The target is an ECF subfamily RNA polymerase sigma-70 factor from Paenibacillus.

Target sequence: MKGTAVPSEKNEMRDASKSLSFGEKTEILKRYEAFSYQIAHYLLQEERAAQSAAEGALLELYRSEEFFRLTAIQKGEYVRKVSMKHALLVRRQADTSRMRA

Starting nanobody, numbered sequentially along its chain: QVQLVESGGGLVQAGGSLRLSCAASGSLFFLSNLGWYRQAPGKQRELVATITSDGSTNYADSVKGRFTISRDNAKNTVYLQMNSLKPEDTAVYYCRHEQTFLDKNTVYWGQGTQVTVSS

The two are predicted to dock like this:
Amino acid sequence: MKGTAVPSEKNEMRDASKSLSFGEKTEILKRYEAFSYQIAHYLLQEERAAQSAAEGALLELYRSEEFFRLTAIQKGEYVRKVSMKHALLVRRQADTSRMRA
Amino acid sequence: QVQLVESGGGLVQAGGSLRLSCAASGSLFFLSNLGWYRQAPGKQRELVATITSDGSTNYADSVKGRFTISRDNAKNTVYLQMNSLKPEDTAVYYCRHEQTFLDKNTVYWGQGTQVTVSS
């Protein structure tokens, strides 16, 4: 899947000793919103579930110091992995809830 | 999907201070634009302060230099520090959370917290 989610960055800042502000982290993560959603939607085929999974994925990425130290290519791979994980979690939770109802 | 709970209101003497808090449930607080609005009896709800997801702030002229908005993304909480309070600041204060995701905007409001400033 070739999303538009791999951003073009001219100056990659990979200094592990320099901490990013919450605004800098937020700007980076906004570039991956569509990519994360597209991955989740591919697996879930339902818009609300895909949005929920993408939201969970982005929160996990925001909390990951490792993610922000990665190159742009590595970030894309990391977003894919986390987004797939959250999509599967959402599906499992939805199946459990439907079985209880 | 997002629930907002305001706290910190109350009765205070003119010249005093209060700190309002608004705790948000939900996963995308860090991407949201946040604000505080107020409504005095018989008046329209008005902007007090905003803080964007990138941290930029904006204030109504009537509160500049006295009020400070801030956010703590780890606690999913937005604050309004109100100093040098005046009777004119008496109002119900509302937390506003604007979540933008995939070019869709969703606005959430809190229930409001009363601030009363006695002279």
């Amino acid at each position: 899947m070739k999303g538009t989610a791999v951003p073009s960055e001219k100056n990659e800042m990979r200094d592990a000793s320099k901490s990013l502000s919450f605004g800098e982290k937020t700007e980076i993560l906004k570039r991956y919103e569509a990519f994360s959603y597209q991955i989740a939607h591919y697996l879930l085929q339902e818009e609300r579930a895909a949005q929920s999974a993408a939201e969970g994925a982005l929160l996990e990425l925001y909390r990951s110091e490792e993610f922000f130290r990665l190159t742009a290519i590595q970030k894309g791979e990391y977003v894919r992995k986390v987004s797939m994980k959250h999509a599967l979690l959402v599906r499992r939770q939805a199946d459990t809830s439907r079985m209880r109802a | 999907q997002v629930q907002l709970v305001e706290s910190g209101g109350g009765l205070v003497q003119a010249g005093g201070s209060l700190r309002l808090s608004c705790a948000a449930s939900g996963s995308l607080f860090f991407l949201s634009n946040l604000g505080w609005y107020r409504q005095a009896p018989g008046k329209q709800r008005e902007l007090v302060a905003t803080i964007t997801s990138d941290g930029s702030t904006n204030y109504a002229d009537s509160v500049k230099g006295r009020f400070t908005i801030s956010r703590d993304n780890a606690k999913n909480t937005v604050y309004l520090q109100m100093n040098s309070l005046k009777p004119e600041d008496t109002a119900v204060y509302y937390c506003r959370h604007e979540q933008t995701f995939l070019d869709k905007n969703t606005v959430y409001w809190g229930q409001g917290t009363q601030v009363t400033v006695s002279s």

All structures and binding effects described here are computed predictions, not laboratory measurements.

## Trial 1: L31->I/L102->F

Two binder leucines change: L31 in CDR1, which rests against target T26 and K30, and L102 in CDR3, which contacts target E33, A34 and Y37 and makes a backbone hydrogen bond to E33. The predicted effect of L31->I/L102->F on binding is an impairment. The variant cannot be placed reliably on the target. Both replacements remain hydrophobic, so shape may be the problem at either site.

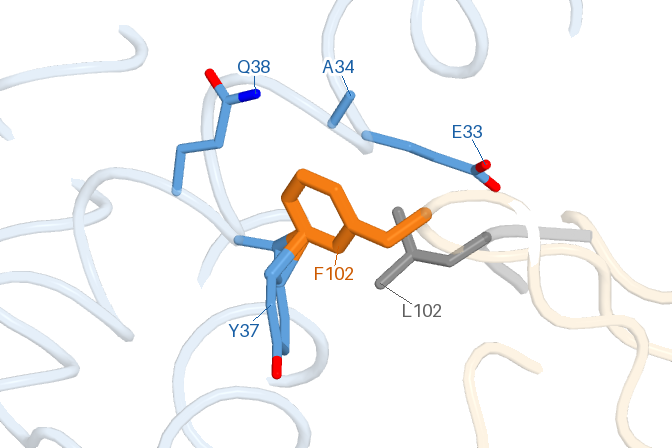
Binder L102->F beside target E33, A34, Y37 and Q38, with the old side chain gray, the new one orange and target residues blue. Here and below, any dashes link polar atoms that lie close in one sampled model; only those that persist from model to model count as bonds in the text.

## Trial 2: F30->V

Valine replaces binder F30, whose ring lies on a hydrophobic patch of target L29, L58, L59 and Y62. Here's the takeaway for F30->V: predicted binding deteriorates. No dependable binding geometry emerges. Valine is probably too short to cover the surface that the ring spans.

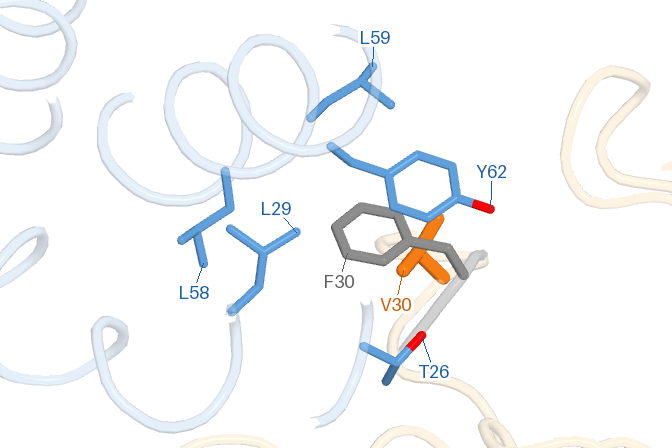
F30->V overlaid on the parent's pose, with target T26, L29, L58, L59 and Y62.

## Trial 3: F101->L

Binder F101 in CDR3, which sits against target E33, Q51, A54 and L58, becomes leucine. F101->L is flagged as probably looser than the parent in the prediction. Its placement is uncertain, but the result suggests that hydrophobicity alone is insufficient here and that the broad, flat ring matters.

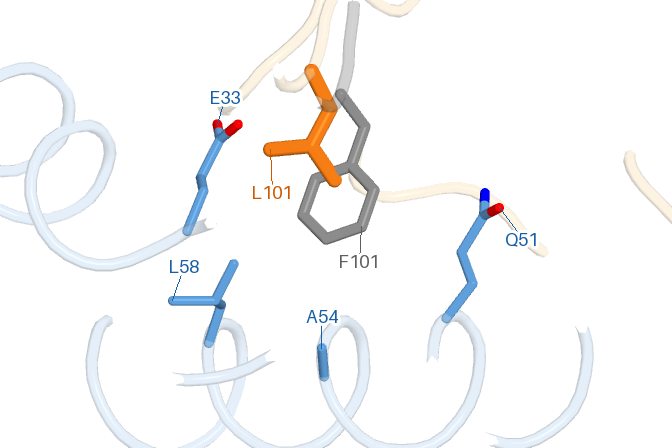
F101->L overlaid on the parent's pose, with target E33, Q51, A54 and L58.

## Trial 4: L28->E/F30->T

Binder L28, which leans on target E55, becomes acidic, while F30 on the hydrophobic patch becomes small and polar. The computed outcome of L28->E/F30->T is a less stable complex. The new contacts are unresolved. Repulsion from E55 and loss of the ring are both plausible causes, and this trial cannot separate them.

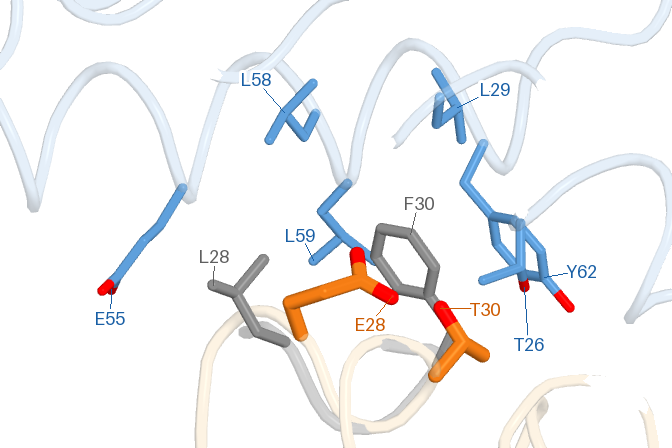
L28->E/F30->T overlaid on the parent's pose, near target L29, E55, L58, L59 and Y62.

## Trial 5: L31->D/S53->I/G55->N

Of the binder residues replaced, L31 contacts target T26 and K30, S53 hydrogen-bonds to K30, and G55 grazes target F22. Modelled on the target, L31->D/S53->I/G55->N is a probable impairment. It yields no trustworthy pose. Any attraction between aspartate and K30 may be outweighed by losing the leucine's packing and the serine's hydroxyl.

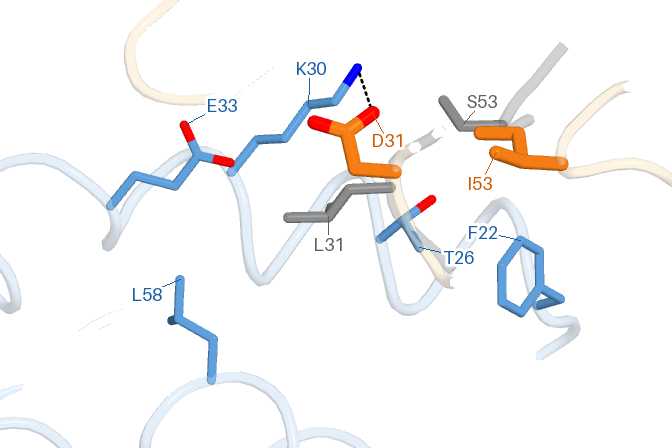
L31->D/S53->I with target F22, T26, K30, E33 and L58.

## Trial 6: S27->D/F101->A/L102->Y

Binder S27 only brushes target E55, whereas F101 and L102 together cover target E33, A34, Y37, Q51, A54 and L58. The takeaway for S27->D/F101->A/L102->Y is that expected binding weakens. Where the variant sits is unclear. Removing the F101 ring is a likely contributor, given trial 3, though an acid near E55 or a bulkier residue 102 could also hurt.

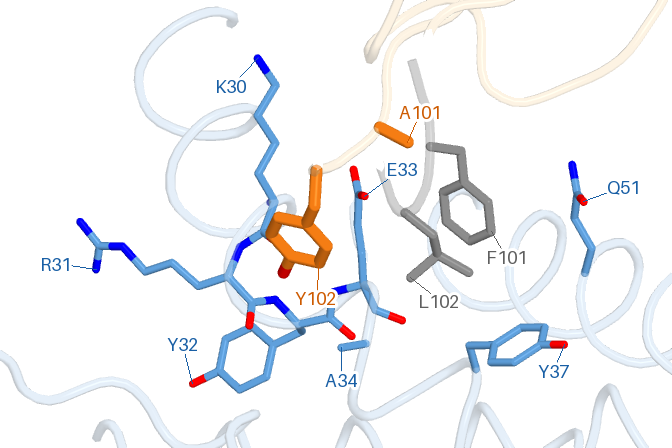
F101->A/L102->Y overlaid on the parent's pose, near target residues including E33, A34, Y37 and Q51.

## Trial 7: D54->Y

Tyrosine replaces binder D54 in CDR2, whose negative charge lies close to that of target E27. D54->Y is flagged as looser than the parent in the model. No reliable contacts are available to explain this. Removing a like charge should help in principle, so the large ring may cost more than that relief provides.

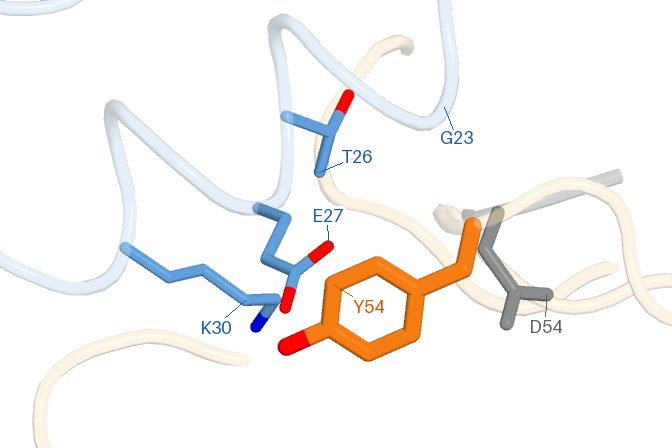
D54->Y with target G23, T26, E27 and K30.

## Trial 8: T100->S

Binder T100, in marginal contact with target E33, loses a methyl group. The predicted outcome of T100->S is a destabilized complex. The pose is uncertain, and so faint an original contact does not explain the loss. Threonine's branching may help shape CDR3.

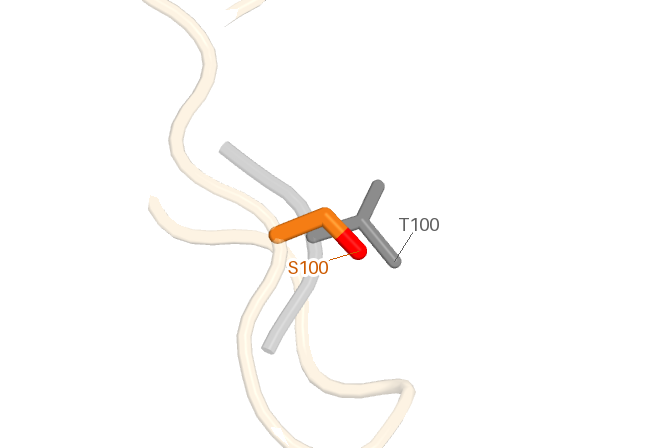
T100->S, with no target residue near enough to be drawn.

## Trial 9: L102->G

Glycine removes the side chain of binder L102, which lies against target E33, A34 and Y37. On this target, L102->G is a predicted impairment. The model finds no convincing placement. Glycine can still form backbone hydrogen bonds, so lost packing or a more flexible loop is the likelier cause.

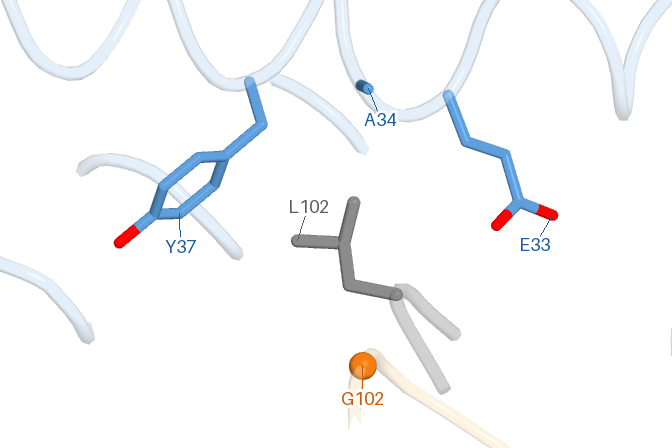
L102->G overlaid on the parent's pose, with target E33, A34 and Y37.

## Trial 10: S27->K

The parent is still the starting design, and its S27, which just reaches target E55, becomes lysine. Here's the takeaway for S27->K: predicted binding improves greatly. K27 lies along target E55 and L59, while binder L102 loses contact with target A34. Lysine's long, flexible chain probably supplies packing that serine cannot, and its charge may suit the acidic E55, although no salt bridge is seen. This variant becomes the parent.

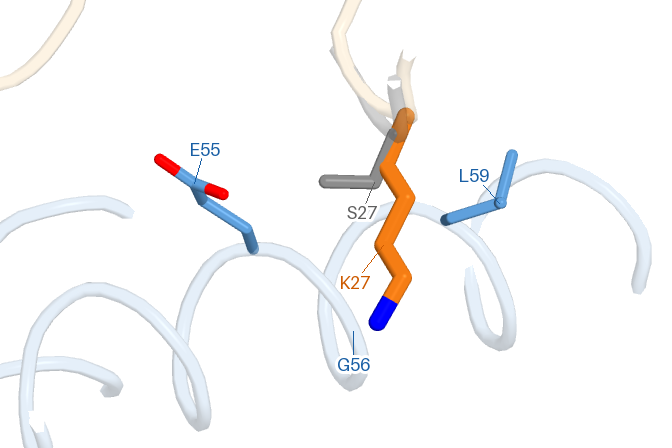
S27->K with target E55, G56 and L59.

## Trial 11: F30->I/D54->S/L102->I

In the new parent, F30 covers target T26, L29, L58, L59 and Y62, D54 skims target F22, G23 and T26, and L102 holds target E33 and Y37. F30->I/D54->S/L102->I is flagged as far looser than the parent in the prediction. Its contacts cannot be assigned. Isoleucine may be a poor substitute for the ring, as valine is, but the other mutations could share the blame.

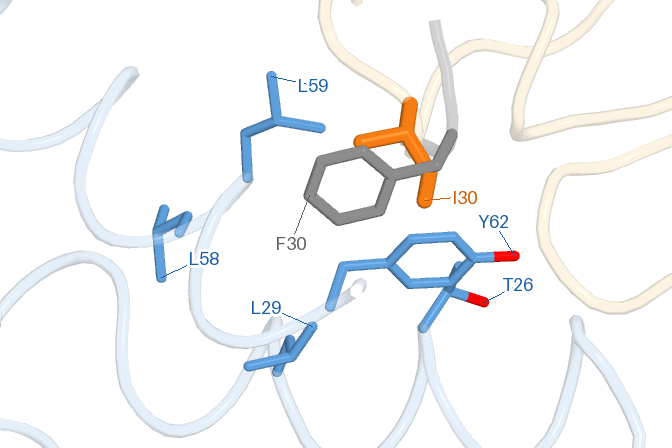
F30->I overlaid on the parent's pose, with target T26, L29, L58, L59 and Y62.

## Trial 12: K27->W

Tryptophan replaces binder K27 where it runs across target E55 and L59. The modelled outcome of K27->W is a greatly destabilized complex. No well-defined pose remains. Size alone therefore seems not to explain lysine's benefit, which more likely involves flexibility, positive charge or both.

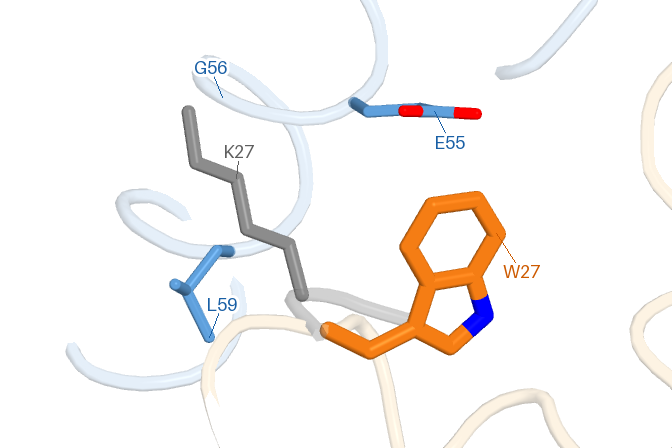
K27->W with target E55, G56 and L59.

## Trial 13: F30->E/S53->G/F101->T

These mutations remove binder F30 from the hydrophobic patch, F101 from target E33, Q51, A54, E55 and L58, and S53, which hydrogen-bonds to target T26 and K30. The computed effect of F30->E/S53->G/F101->T on binding is an impairment.

The binder shifts. E30 contacts target L59 and Y62 and forms a salt bridge with target R63, T101 retains only E33, and G53 grazes target F22. Binder K27 trades target L59 for hydrogen bonds to target S52, binder L31 moves from K30 to Y62, and framework R71 leaves F22. The new polar bonds apparently do not repay what is lost.

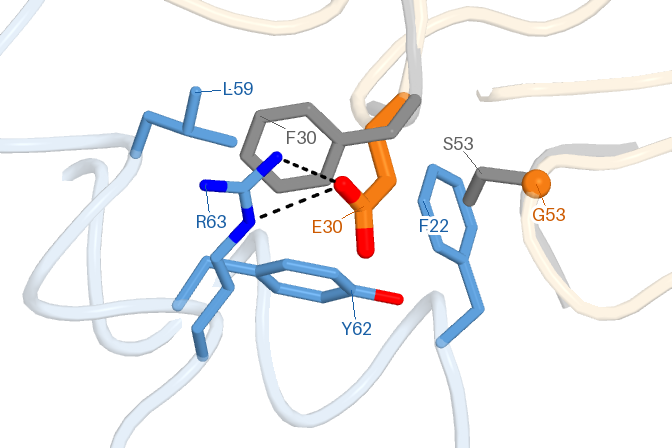
F30->E/S53->G with target F22, L59, Y62 and R63, the parent overlaid on the new pose.

## Trial 14: F30->D

Binder F30 alone changes, putting an acid in place of the ring that covers target T26, L29, L58, L59 and Y62. The takeaway for F30->D is that modelled binding deteriorates.

The pose again moves, with D30 touching L59 and forming a salt bridge to target R63. Binder K27 and L31 switch partners as in trial 13, and binder S53 loses its hydrogen bond to target K30. A single mutation at position 30 thus suffices to rearrange the interface, suggesting that the ring anchors the original pose.

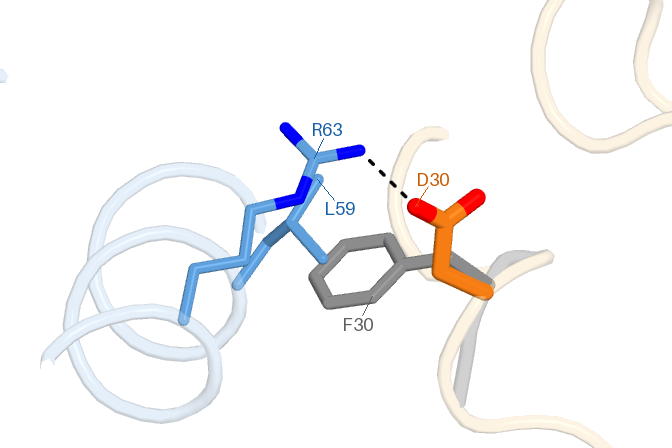
F30->D with target L59 and R63, the parent overlaid on the new pose.

## Trial 15: L102->H

Histidine replaces binder L102, which contacts target E33 and Y37 and has a backbone hydrogen bond to E33. L102->H is flagged as probably looser than the parent in the model. H102 keeps Y37 but loses both interactions with E33, and neighboring binder F101 no longer reaches target E55. The more polar, flat side chain may seat this part of CDR3 less well.

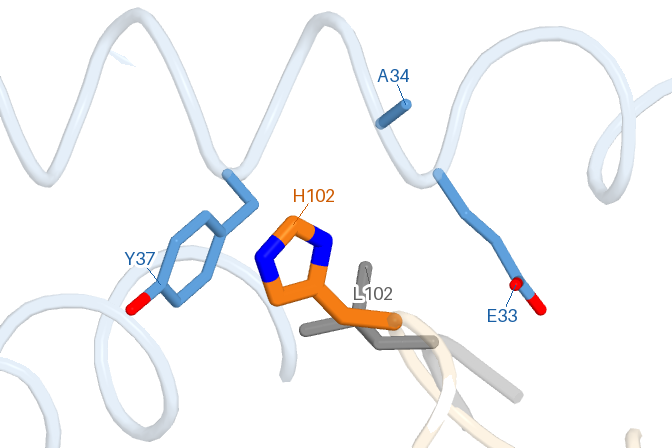
L102->H with target E33, A34 and Y37.

## Trial 16: L31->Y/Q99->L

Binder L31 rests on target K30 in this parent, while Q99 in CDR3 has no consistent target contact. The predicted outcome of L31->Y/Q99->L is a more stable complex.

Y31 lies against target T26, L29 and E33 and hydrogen-bonds to E33, while L99 still has no regular partner. Binder T100 gains a backbone hydrogen bond to K30. In exchange, binder S53 loses its bond to K30, F30 loses target L58, and R71 loses target F22. Tyrosine's combination of ring and hydroxyl is a plausible cause, but an indirect effect of L99 cannot be excluded. Both mutations carry forward.

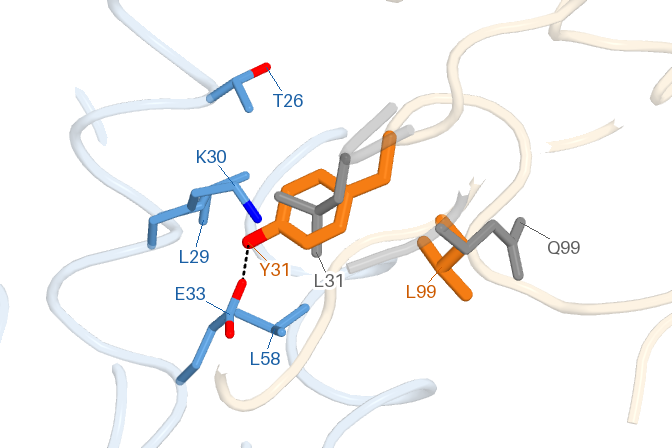
L31->Y/Q99->L with target T26, L29, K30, E33 and L58.

## Trial 17: K27->I

Binder K27, now touching target E55, G56 and L59, becomes isoleucine. Modelled on the target, K27->I is a large impairment. The variant has no dependable placement. As with tryptophan, a neutral hydrophobic side chain seems unable to replace a flexible, positively charged one beside E55.

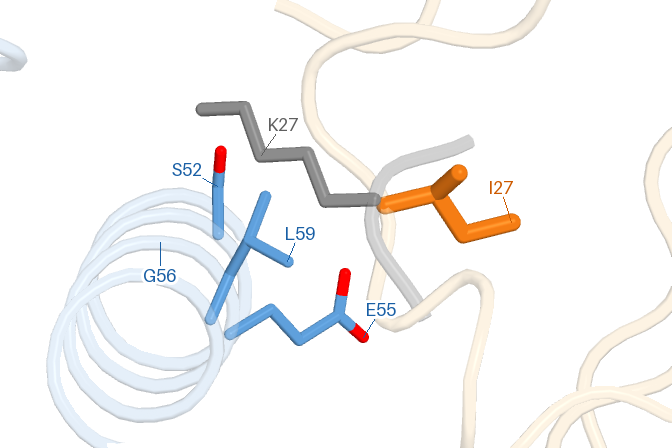
K27->I with target S52, E55, G56 and L59.

## Trial 18: I51->T/D54->G/D103->G

Binder I51 has no persistent target contact, D54 skims target F22 and G23, and D103 grazes target E33. Here's the takeaway for I51->T/D54->G/D103->G: predicted binding improves.

The new residues' contacts explain little: T51 stays off the target, G54 brushes G23 and G103 brushes E33. Elsewhere, binder F30 regains target L58, R71 regains F22, and framework N73 hydrogen-bonds to target Y62. Binder Y31 loses target L29, and T100 loses its bond to target K30. Removing acids near target E27 and E33 may ease repulsion, or the glycines may let the loops settle, but no mutation is tested alone. All three are kept.

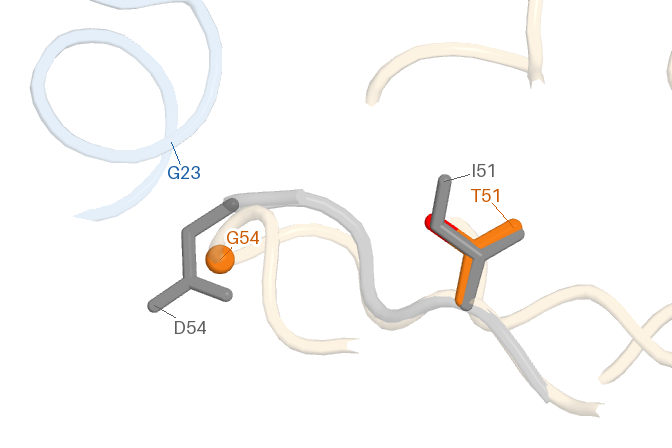
I51->T/D54->G with target G23, the parent overlaid on the new pose.

## The best design and what the target favors

The best design comes from trial 18 and carries S27->K/L31->Y/I51->T/D54->G/Q99->L/D103->G. It is predicted to bind far better than the start, and its interface is modelled with confidence.

Final sequence: QVQLVESGGGLVQAGGSLRLSCAASGKLFFYSNLGWYRQAPGKQRELVATTTSGGSTNYADSVKGRFTISRDNAKNTVYLQMNSLKPEDTAVYYCRHELTFLGKNTVYWGQGTQVTVSS

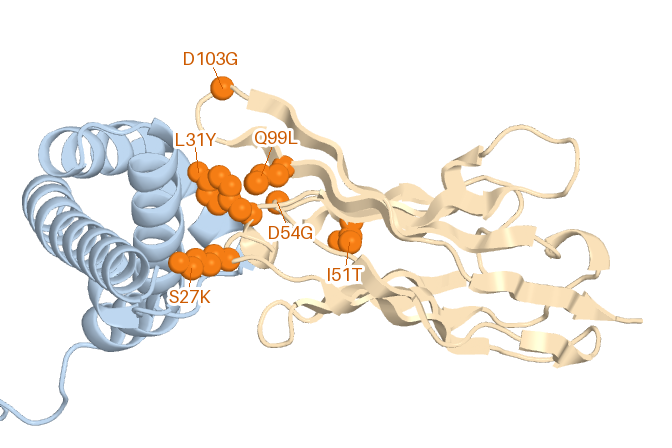
The whole final complex, with the target pale blue, the binder pale orange and side chains that differ from the start as orange spheres.

The predictions favor phenylalanines against the target's helices: binder F30 on target T26, L29, L58, L59 and Y62, and binder F101 on target E33, Q51, A54, E55 and L58. Beside them, leucine is preferred at binder position 102, contacting target Y37 and keeping a backbone hydrogen bond to E33. Every variant that alters one of these positions fares worse.

Lysine at binder position 27, along target E55 and L59, is the only gain traced to a single mutation. Tyrosine at 31, which ends up against target K30 and L58 and hydrogen-bonded to E33, is favored as part of a combination, as are glycines in place of the acids at 54 and 103. Supporting contacts come from binder L28 on target E55 and R71 on target F22, with hydrogen bonds from S53 to target T26 and from N73 to target Y62.

The predictions argue against shrinking either phenylalanine, trading the ring at 30 for a salt bridge to target R63, or putting tryptophan or isoleucine at 27. They also disfavor tyrosine at 54 and serine at 100, so even binder positions at the fringe of the interface need care.